Fitting a Minibinder to an ATP-Binding Protein from Tissierellia

A lone arginine stands on a strand at a site otherwise rich in aspartates, with hydrophobic side chains on the neighboring helices. The site belongs to the target, an ATP-binding protein from Tissierellia, and the binder is a helical minibinder of 94 residues. All structures and binding effects here are predicted from modelled interfaces, not measured.

Target sequence: MLNFIVGPSGSGKTKWLIDEANKDKKSGNGNIVFIDCDDSHIFSLDHDVRLVNAKDYGITSLDKLFGFIFGIVSMDYDVEKIYIDGIYSVIEINCDMLCKFKDDVDAYCKKHNLKVFMGIDIPREKLCKHAIESSIELKVE

Starting binder sequence: GKREEEFEKDLEKLFEYFPLRFESAIDRFEEKLKNLLEEFKEDLEDDDGGDDPEEIFEEAVEKYEEILERFERRKEFVAKQFEKILEKIIEKYQ

The two are predicted to dock like this:
Amino acid sequence: MLNFIVGPSGSGKTKWLIDEANKDKKSGNGNIVFIDCDDSHIFSLDHDVRLVNAKDYGITSLDKLFGFIFGIVSMDYDVEKIYIDGIYSVIEINCDMLCKFKDDVDAYCKKHNLKVFMGIDIPREKLCKHAIESSIELKVE
Amino acid sequence: GKREEEFEKDLEKLFEYFPLRFESAIDRFEEKLKNLLEEFKEDLEDDDGGDDPEEIFEEAVEKYEEILERFERRKEFVAKQFEKILEKIIEKYQ
Repeated sequence: MLNFIVGPSGSGKTKWLIDEANKDKKSGNGNIVFIDCDDSHIFSLDHDVRLVNAKDYGITSLDKLFGFIFGIVSMDYDVEKIYIDGIYSVIEINCDMLCKFKDDVDAYCKKHNLKVFMGIDIPREKLCKHAIESSIELKVE
Repeated sequence: GKREEEFEKDLEKLFEYFPLRFESAIDRFEEKLKNLLEEFKEDLEDDDGGDDPEEIFEEAVEKYEEILERFERRKEFVAKQFEKILEKIIEKYQ
């Protein structure tokens, strides 16, 4: 299932994603992929977490991002979780696009026992109902 | 000066960190080989499941070849990532 990590700028979305990815290695989870828009966080991630730079693969749309996720999981059955950060800086995204993307990814996740966590910069209240239900809102306090 | 100190810090992080990523790739390869050996032993012991030993062995070889291909791809990925980050560090301080 795709879960959106929402919150205002400076709410700690990136930190949450990194901390959760690092925590999952200790729980004995297998292959964890962290998709980012650059390599700046590579030293903050556990060495068992695979950092992938979306720019290296020409990911310029949500459709391309979905195809990339599909490709990763199809070629590596051990991937159990994918964390996505910063993609809104390289892809122009609106609420309708996110809701379609969530439907596509959710259908795939169910078939492949996959969990996906994606940071977004769209306010929670602007999302469609089923995206809101699968969102995690970060609070500054 | 200060710029050379930042360059040296970035290089130290890269060289300290990336051997751990290569080690992790090796550890995963070794774990998959151990699991394949255990599966192979179980298949030989559970021969009421049907296949003769030569067929069980041939299947294990095919799985080994796939594990080796995945390891080589992961090793190459880590090496290319190391090279890319090193190049970015060099460009940043030129």

Every swap is made in the binder and judged against the working design, the best sequence so far. At first this is the starting sequence, which cannot be placed reliably on the target.

In predicted binding, the R28E + R74V design is impaired. It loses an arginine from each of two helices, but with no dependable placement before or after, the loss cannot be traced to a contact.

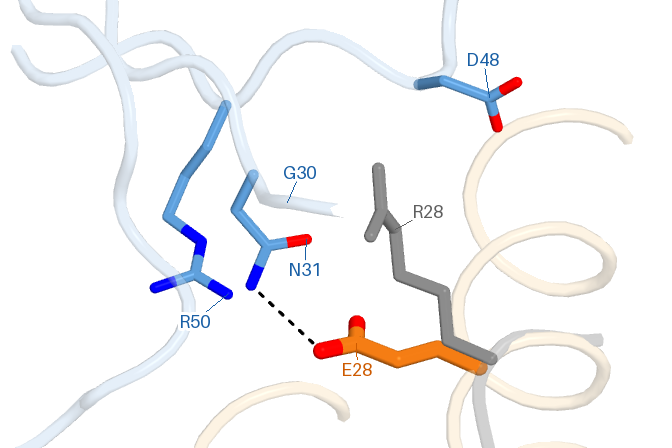
R28E near target Asn31, Asp48 and Arg50, with the old side chain gray, the new one orange and target residues blue. Here and below, any dashes link polar atoms that lie close in one sampled model; only those that persist from model to model count as bonds in the text.

For binding to the target, R70M + Q81I is predicted to be harmful. Two polar side chains on the binder's second helix become hydrophobic, and its position stays uncertain.

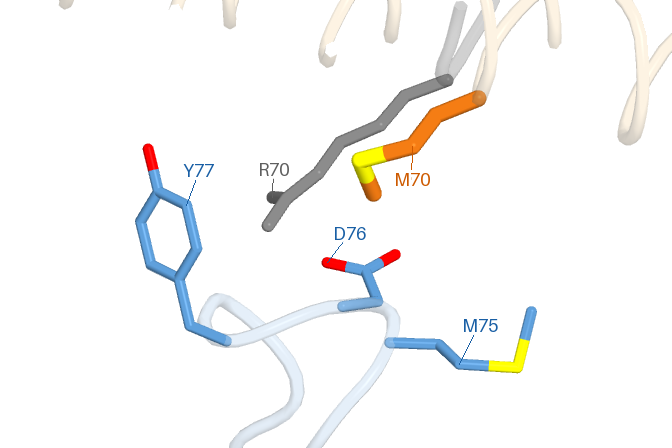
R70M near target Met75, Asp76 and Tyr77.

Against the working design, R73Y + R74L gives a roughly flat computed outcome. Trading these adjacent charges for a ring and a branched chain does not settle the binder.

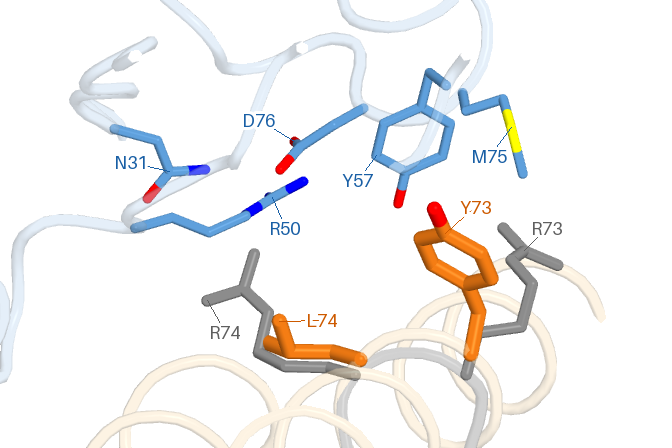
R73Y + R74L near target Arg50, Tyr57 and Met75.

The E6R design is essentially unchanged in predicted binding. This charge reversal, early in the first helix, yields no defined interface.

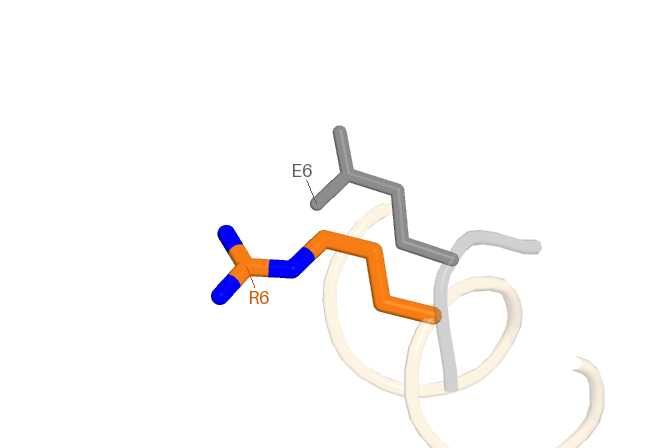
E6R, with no target residue close enough to be drawn.

The R21E swap is expected to harm binding. An added acid may suit an aspartate-rich site poorly, although there are no trustworthy contacts to confirm this.

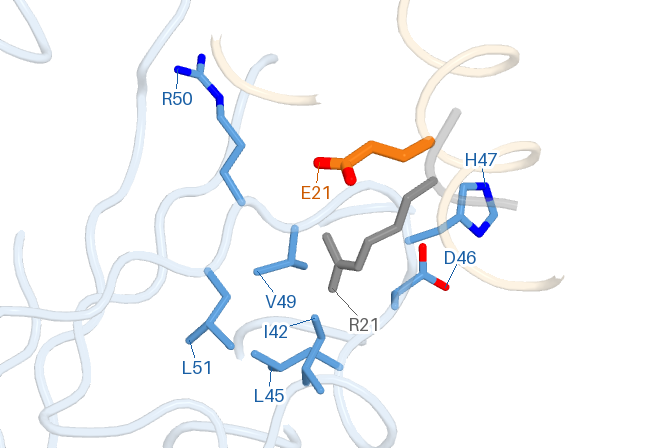
R21E near target Ile42, Asp46 and His47.

For R28H + E66L + R74W, the computed outcome is negative. The complex remains ill defined, and no single swap can be blamed.

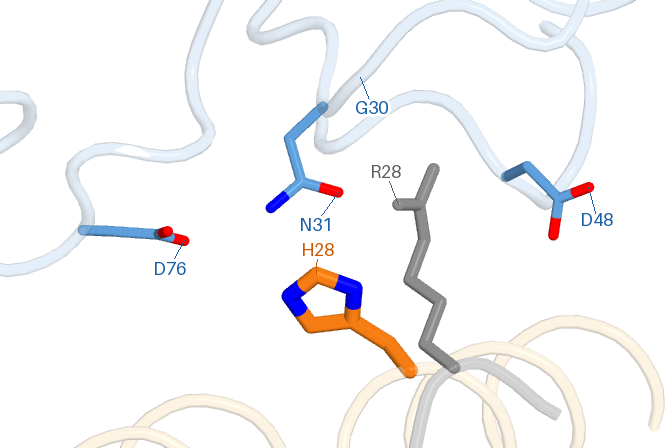
R28H near target Asn31, Asp48 and Asp76.

The R74W + K84R + I85V design has impaired predicted binding. Again there is no reliable geometry to explain why, and the starting sequence remains the working design.

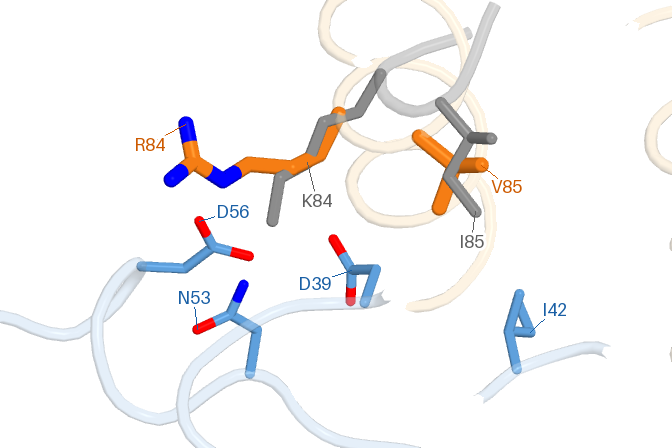
K84R + I85V near target Asp39, Ile42 and Asp56.

The Y17F swap is of little consequence for predicted binding. The binder can now be placed, with its Phe17 against target Ile42, Phe43 and His47, but removing the hydroxyl brings no clear gain and the swap is not kept.

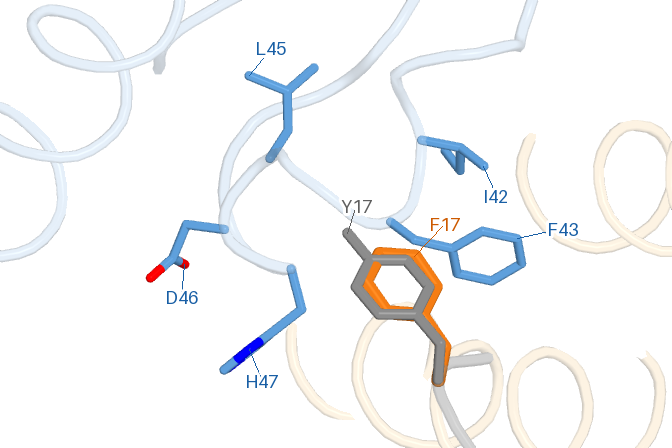
Y17F near target Ile42, Phe43 and His47.

Against the working design, K32M + R70N + F77D has a positive computed outcome. The binder takes a defined position, with its Met32 against target Asp76 and its Asn70 just grazing target Arg50, Met75 and Asp76. Binder Asp77 meets target Tyr57 and forms a hydrogen bond to it, which a phenylalanine side chain cannot do. The contributions cannot be separated, and all three swaps are carried forward.

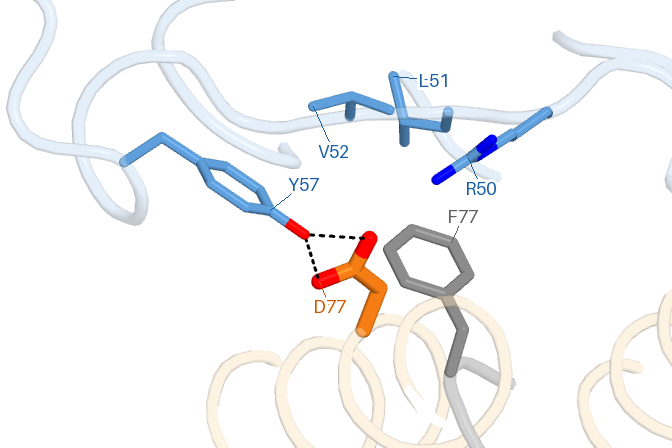
F77D near target Arg50, Leu51 and Tyr57.

The Y17L + R74W design is improved in predicted binding. Binder Leu17 keeps the tyrosine's contacts with target Ile42 and Phe43, but gives up target His47 and the hydrogen bonds to the backbone of target Ile42 and Leu45. Binder Arg21 now bonds to that same backbone. Meanwhile, binder Trp74 lies against target Arg50, as the arginine did, without bringing two positive charges together. Either change could account for the gain, and both enter the working design.

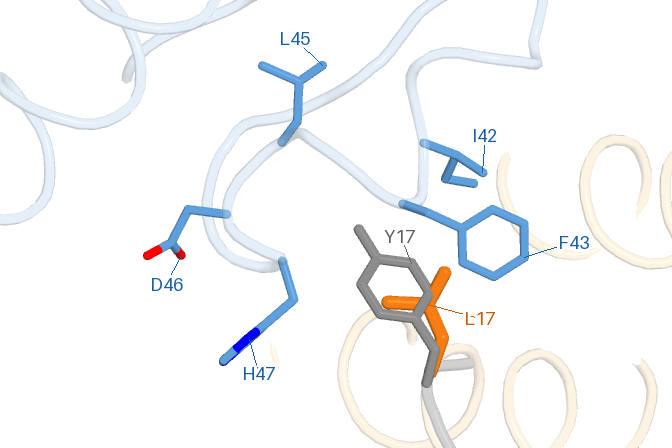
Y17L near target Ile42, Phe43 and Leu45.

The R21K swap makes little difference to predicted binding. Binder Arg21 hydrogen-bonds to the backbone of target Ile42, Leu45, Asp46 and Val49. Lysine loses these bonds but still rests against target Ile42 and His47, suggesting that a long, positive side chain supplies much of what is needed. Arginine stays.

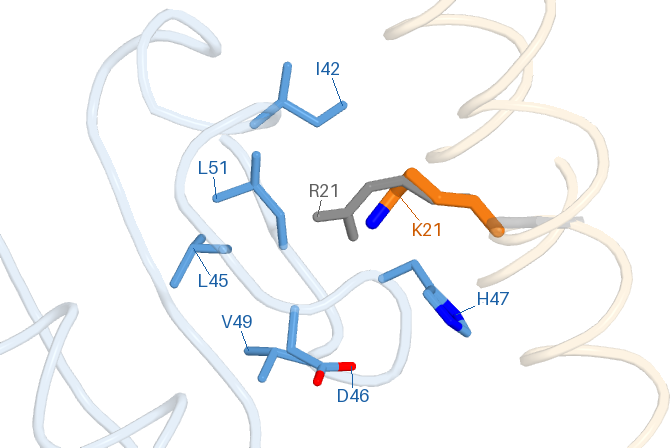
R21K near target Ile42, Leu45, Asp46, His47 and Val49.

For R28Y, the computed outcome is about flat. Binder Arg28 forms salt bridges with target Asp76 and Asp78, whereas tyrosine hydrogen-bonds to that Asp76 and keeps the contact with target Asn31. Binder Ser24 and Trp74 gain contacts, while binder Met32 loses target Asp76. Gains and losses may cancel, and the swap is set aside.

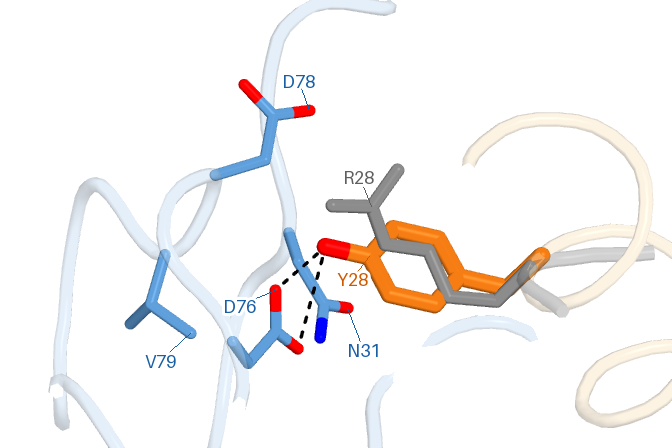
R28Y near target Asn31, Asp76 and Asp78.

The K84R design shows improved predicted binding. Both lysine and arginine form salt bridges with target Asp39 and Asp56, but the broader guanidinium group may span the pair better. Binder Gln81 also gains contact with target Asp39, though binder Asp77 now lies near the like charge of target Asp56. The swap, earlier part of a losing combination, joins the working design.

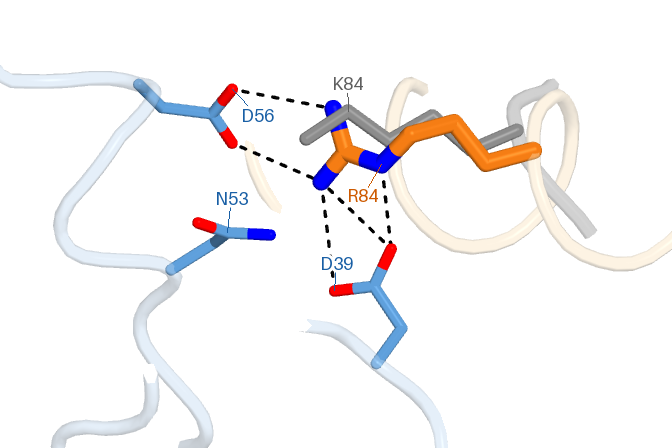
K84R near target Asp39, Asn53 and Asp56.

For binding to the target, E31R is predicted to be largely inconsequential. Binder Glu31 lies near target Asp78, and its replacement lies near target Lys25. One repulsion appears to be exchanged for another, and the glutamate is retained.

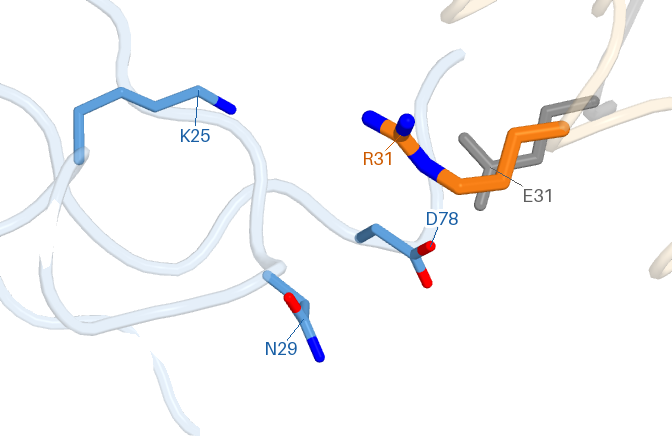
E31R near target Lys25, Asn29 and Asp78.

Against the working design, R28K + N70K + R84V has a strongly negative computed outcome. Binder Lys28 preserves the salt bridges to target Asp76 and Asp78. Binder Lys70 exchanges the hydrogen bond to target Arg50 for bonds to the backbone of target Gly71 and Ser74. Binder Val84 only brushes target Asp39 and cannot form salt bridges, although binder Lys80 picks up target Asp56. Binder Gln81 also loses target Ile42 and Leu51, and binder Glu69 loses target Met75. The swaps at 70 and 84 seem the likelier causes, but neither is isolated.

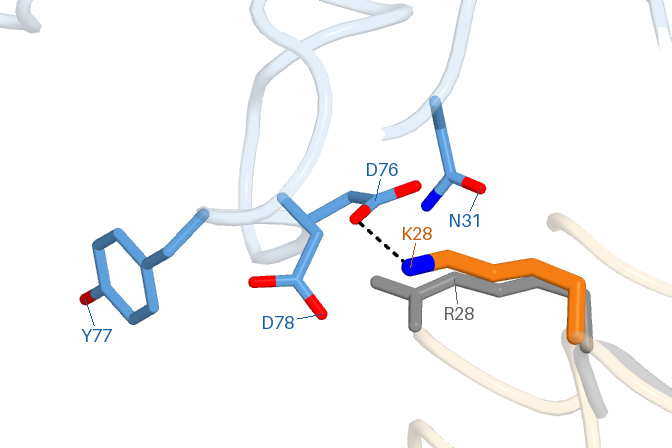
R28K near target Asn31, Asp76 and Asp78.

The R73L + R84G design is impaired in predicted binding. Binder Leu73 touches target Met75 as the arginine did, whereas binder Gly84 makes no lasting contact. The lost salt bridges are a plausible cause, and glycine may also weaken the helix.

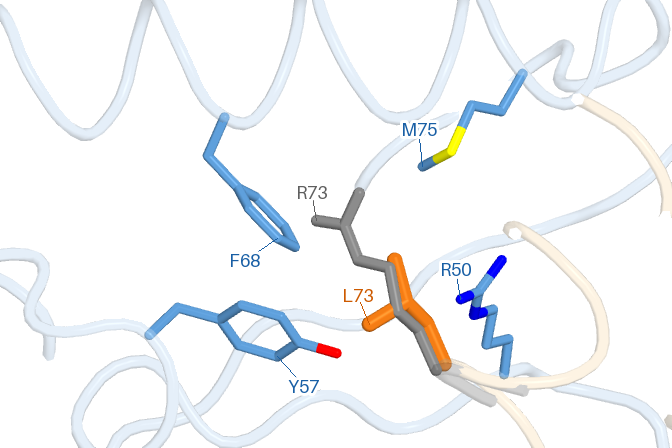
R73L near target Tyr57, Phe68 and Met75.

The R21A + R84Y pair is predicted to be very harmful to binding. It removes the binder arginine that holds the target backbone and the one that bridges target Asp39 and Asp56, and the binder no longer has a dependable position. Losing both anchors together probably explains this, and the working design keeps them.

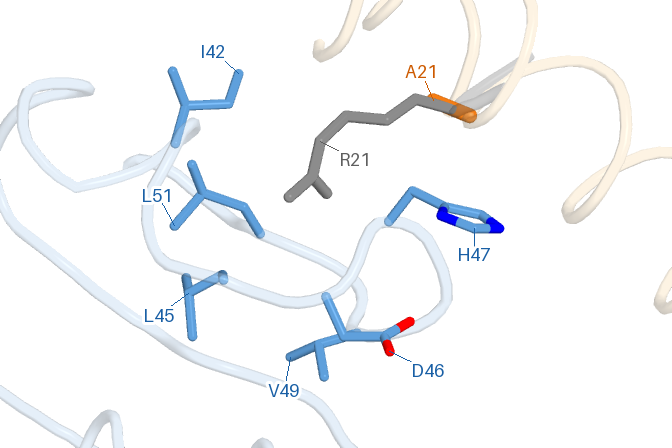
R21A, laid onto the earlier design's pose, near target Ile42, Leu45 and His47.

For R28H, the computed outcome is positive. Histidine gives up the arginine's salt bridges but nestles against target Asn31, Asp76 and Asp78, hydrogen-bonding to that Asp76. Binder Asn70 gains a hydrogen bond to the same aspartate, and binder Met32 shifts from it to target Asp78. Since tyrosine brings no gain here, the smaller ring may fit better among its neighbors. The swap is kept, and its earlier appearance in a losing trio shows how little a combined result says about any one member.

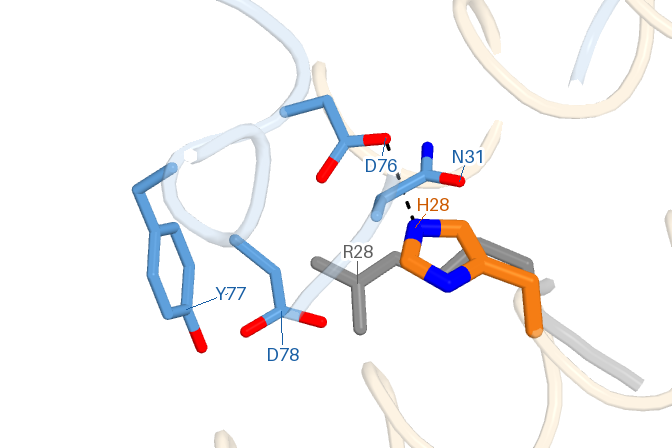
R28H near target Asn31, Asp76, Tyr77 and Asp78.

The best design overall carries Y17L + R28H + K32M + R70N + R74W + F77D + K84R. Its predicted binding is far better than that of the start, and its interface is modelled with confidence.

Final binder sequence: GKREEEFEKDLEKLFELFPLRFESAIDHFEEMLKNLLEEFKEDLEDDDGGDDPEEIFEEAVEKYEEILENFERWKEDVAKQFERILEKIIEKYQ

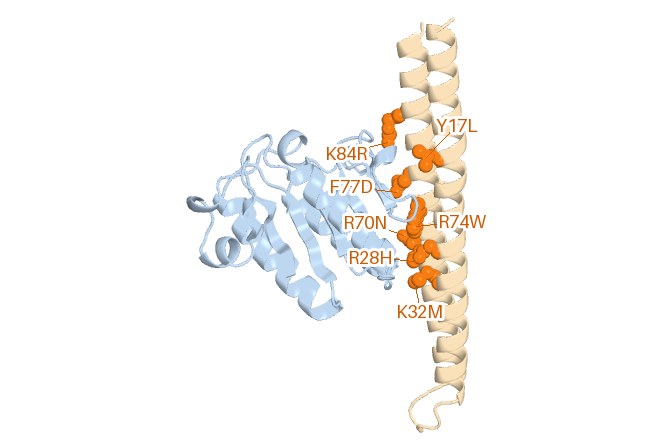
The whole final complex, with the target pale blue, the binder pale orange and the side chains that differ from the start as orange spheres.

The predictions favor a binder with two positive anchors: arginine at position 84 for target Asp39 and Asp56, and arginine or lysine at 21 beside target Ile42 and His47. Hydrophobic binder residues Leu17, Phe18 and Ile85 cover target Ile42 and Phe43, while a compact polar ring at 28, with methionine at 32, suits the loop bearing target Asp76 and Asp78. Around target Arg50, the favored binder set is asparagine at 70, tryptophan at 74 and aspartate at 77, offering a hydrogen bond, a broad ring and a salt bridge, although none is tested alone. The predictions argue against an acid at binder position 21 and, on the evidence of combined swaps, against giving up the charge at 84 or crowding the target's arginine with positive side chains.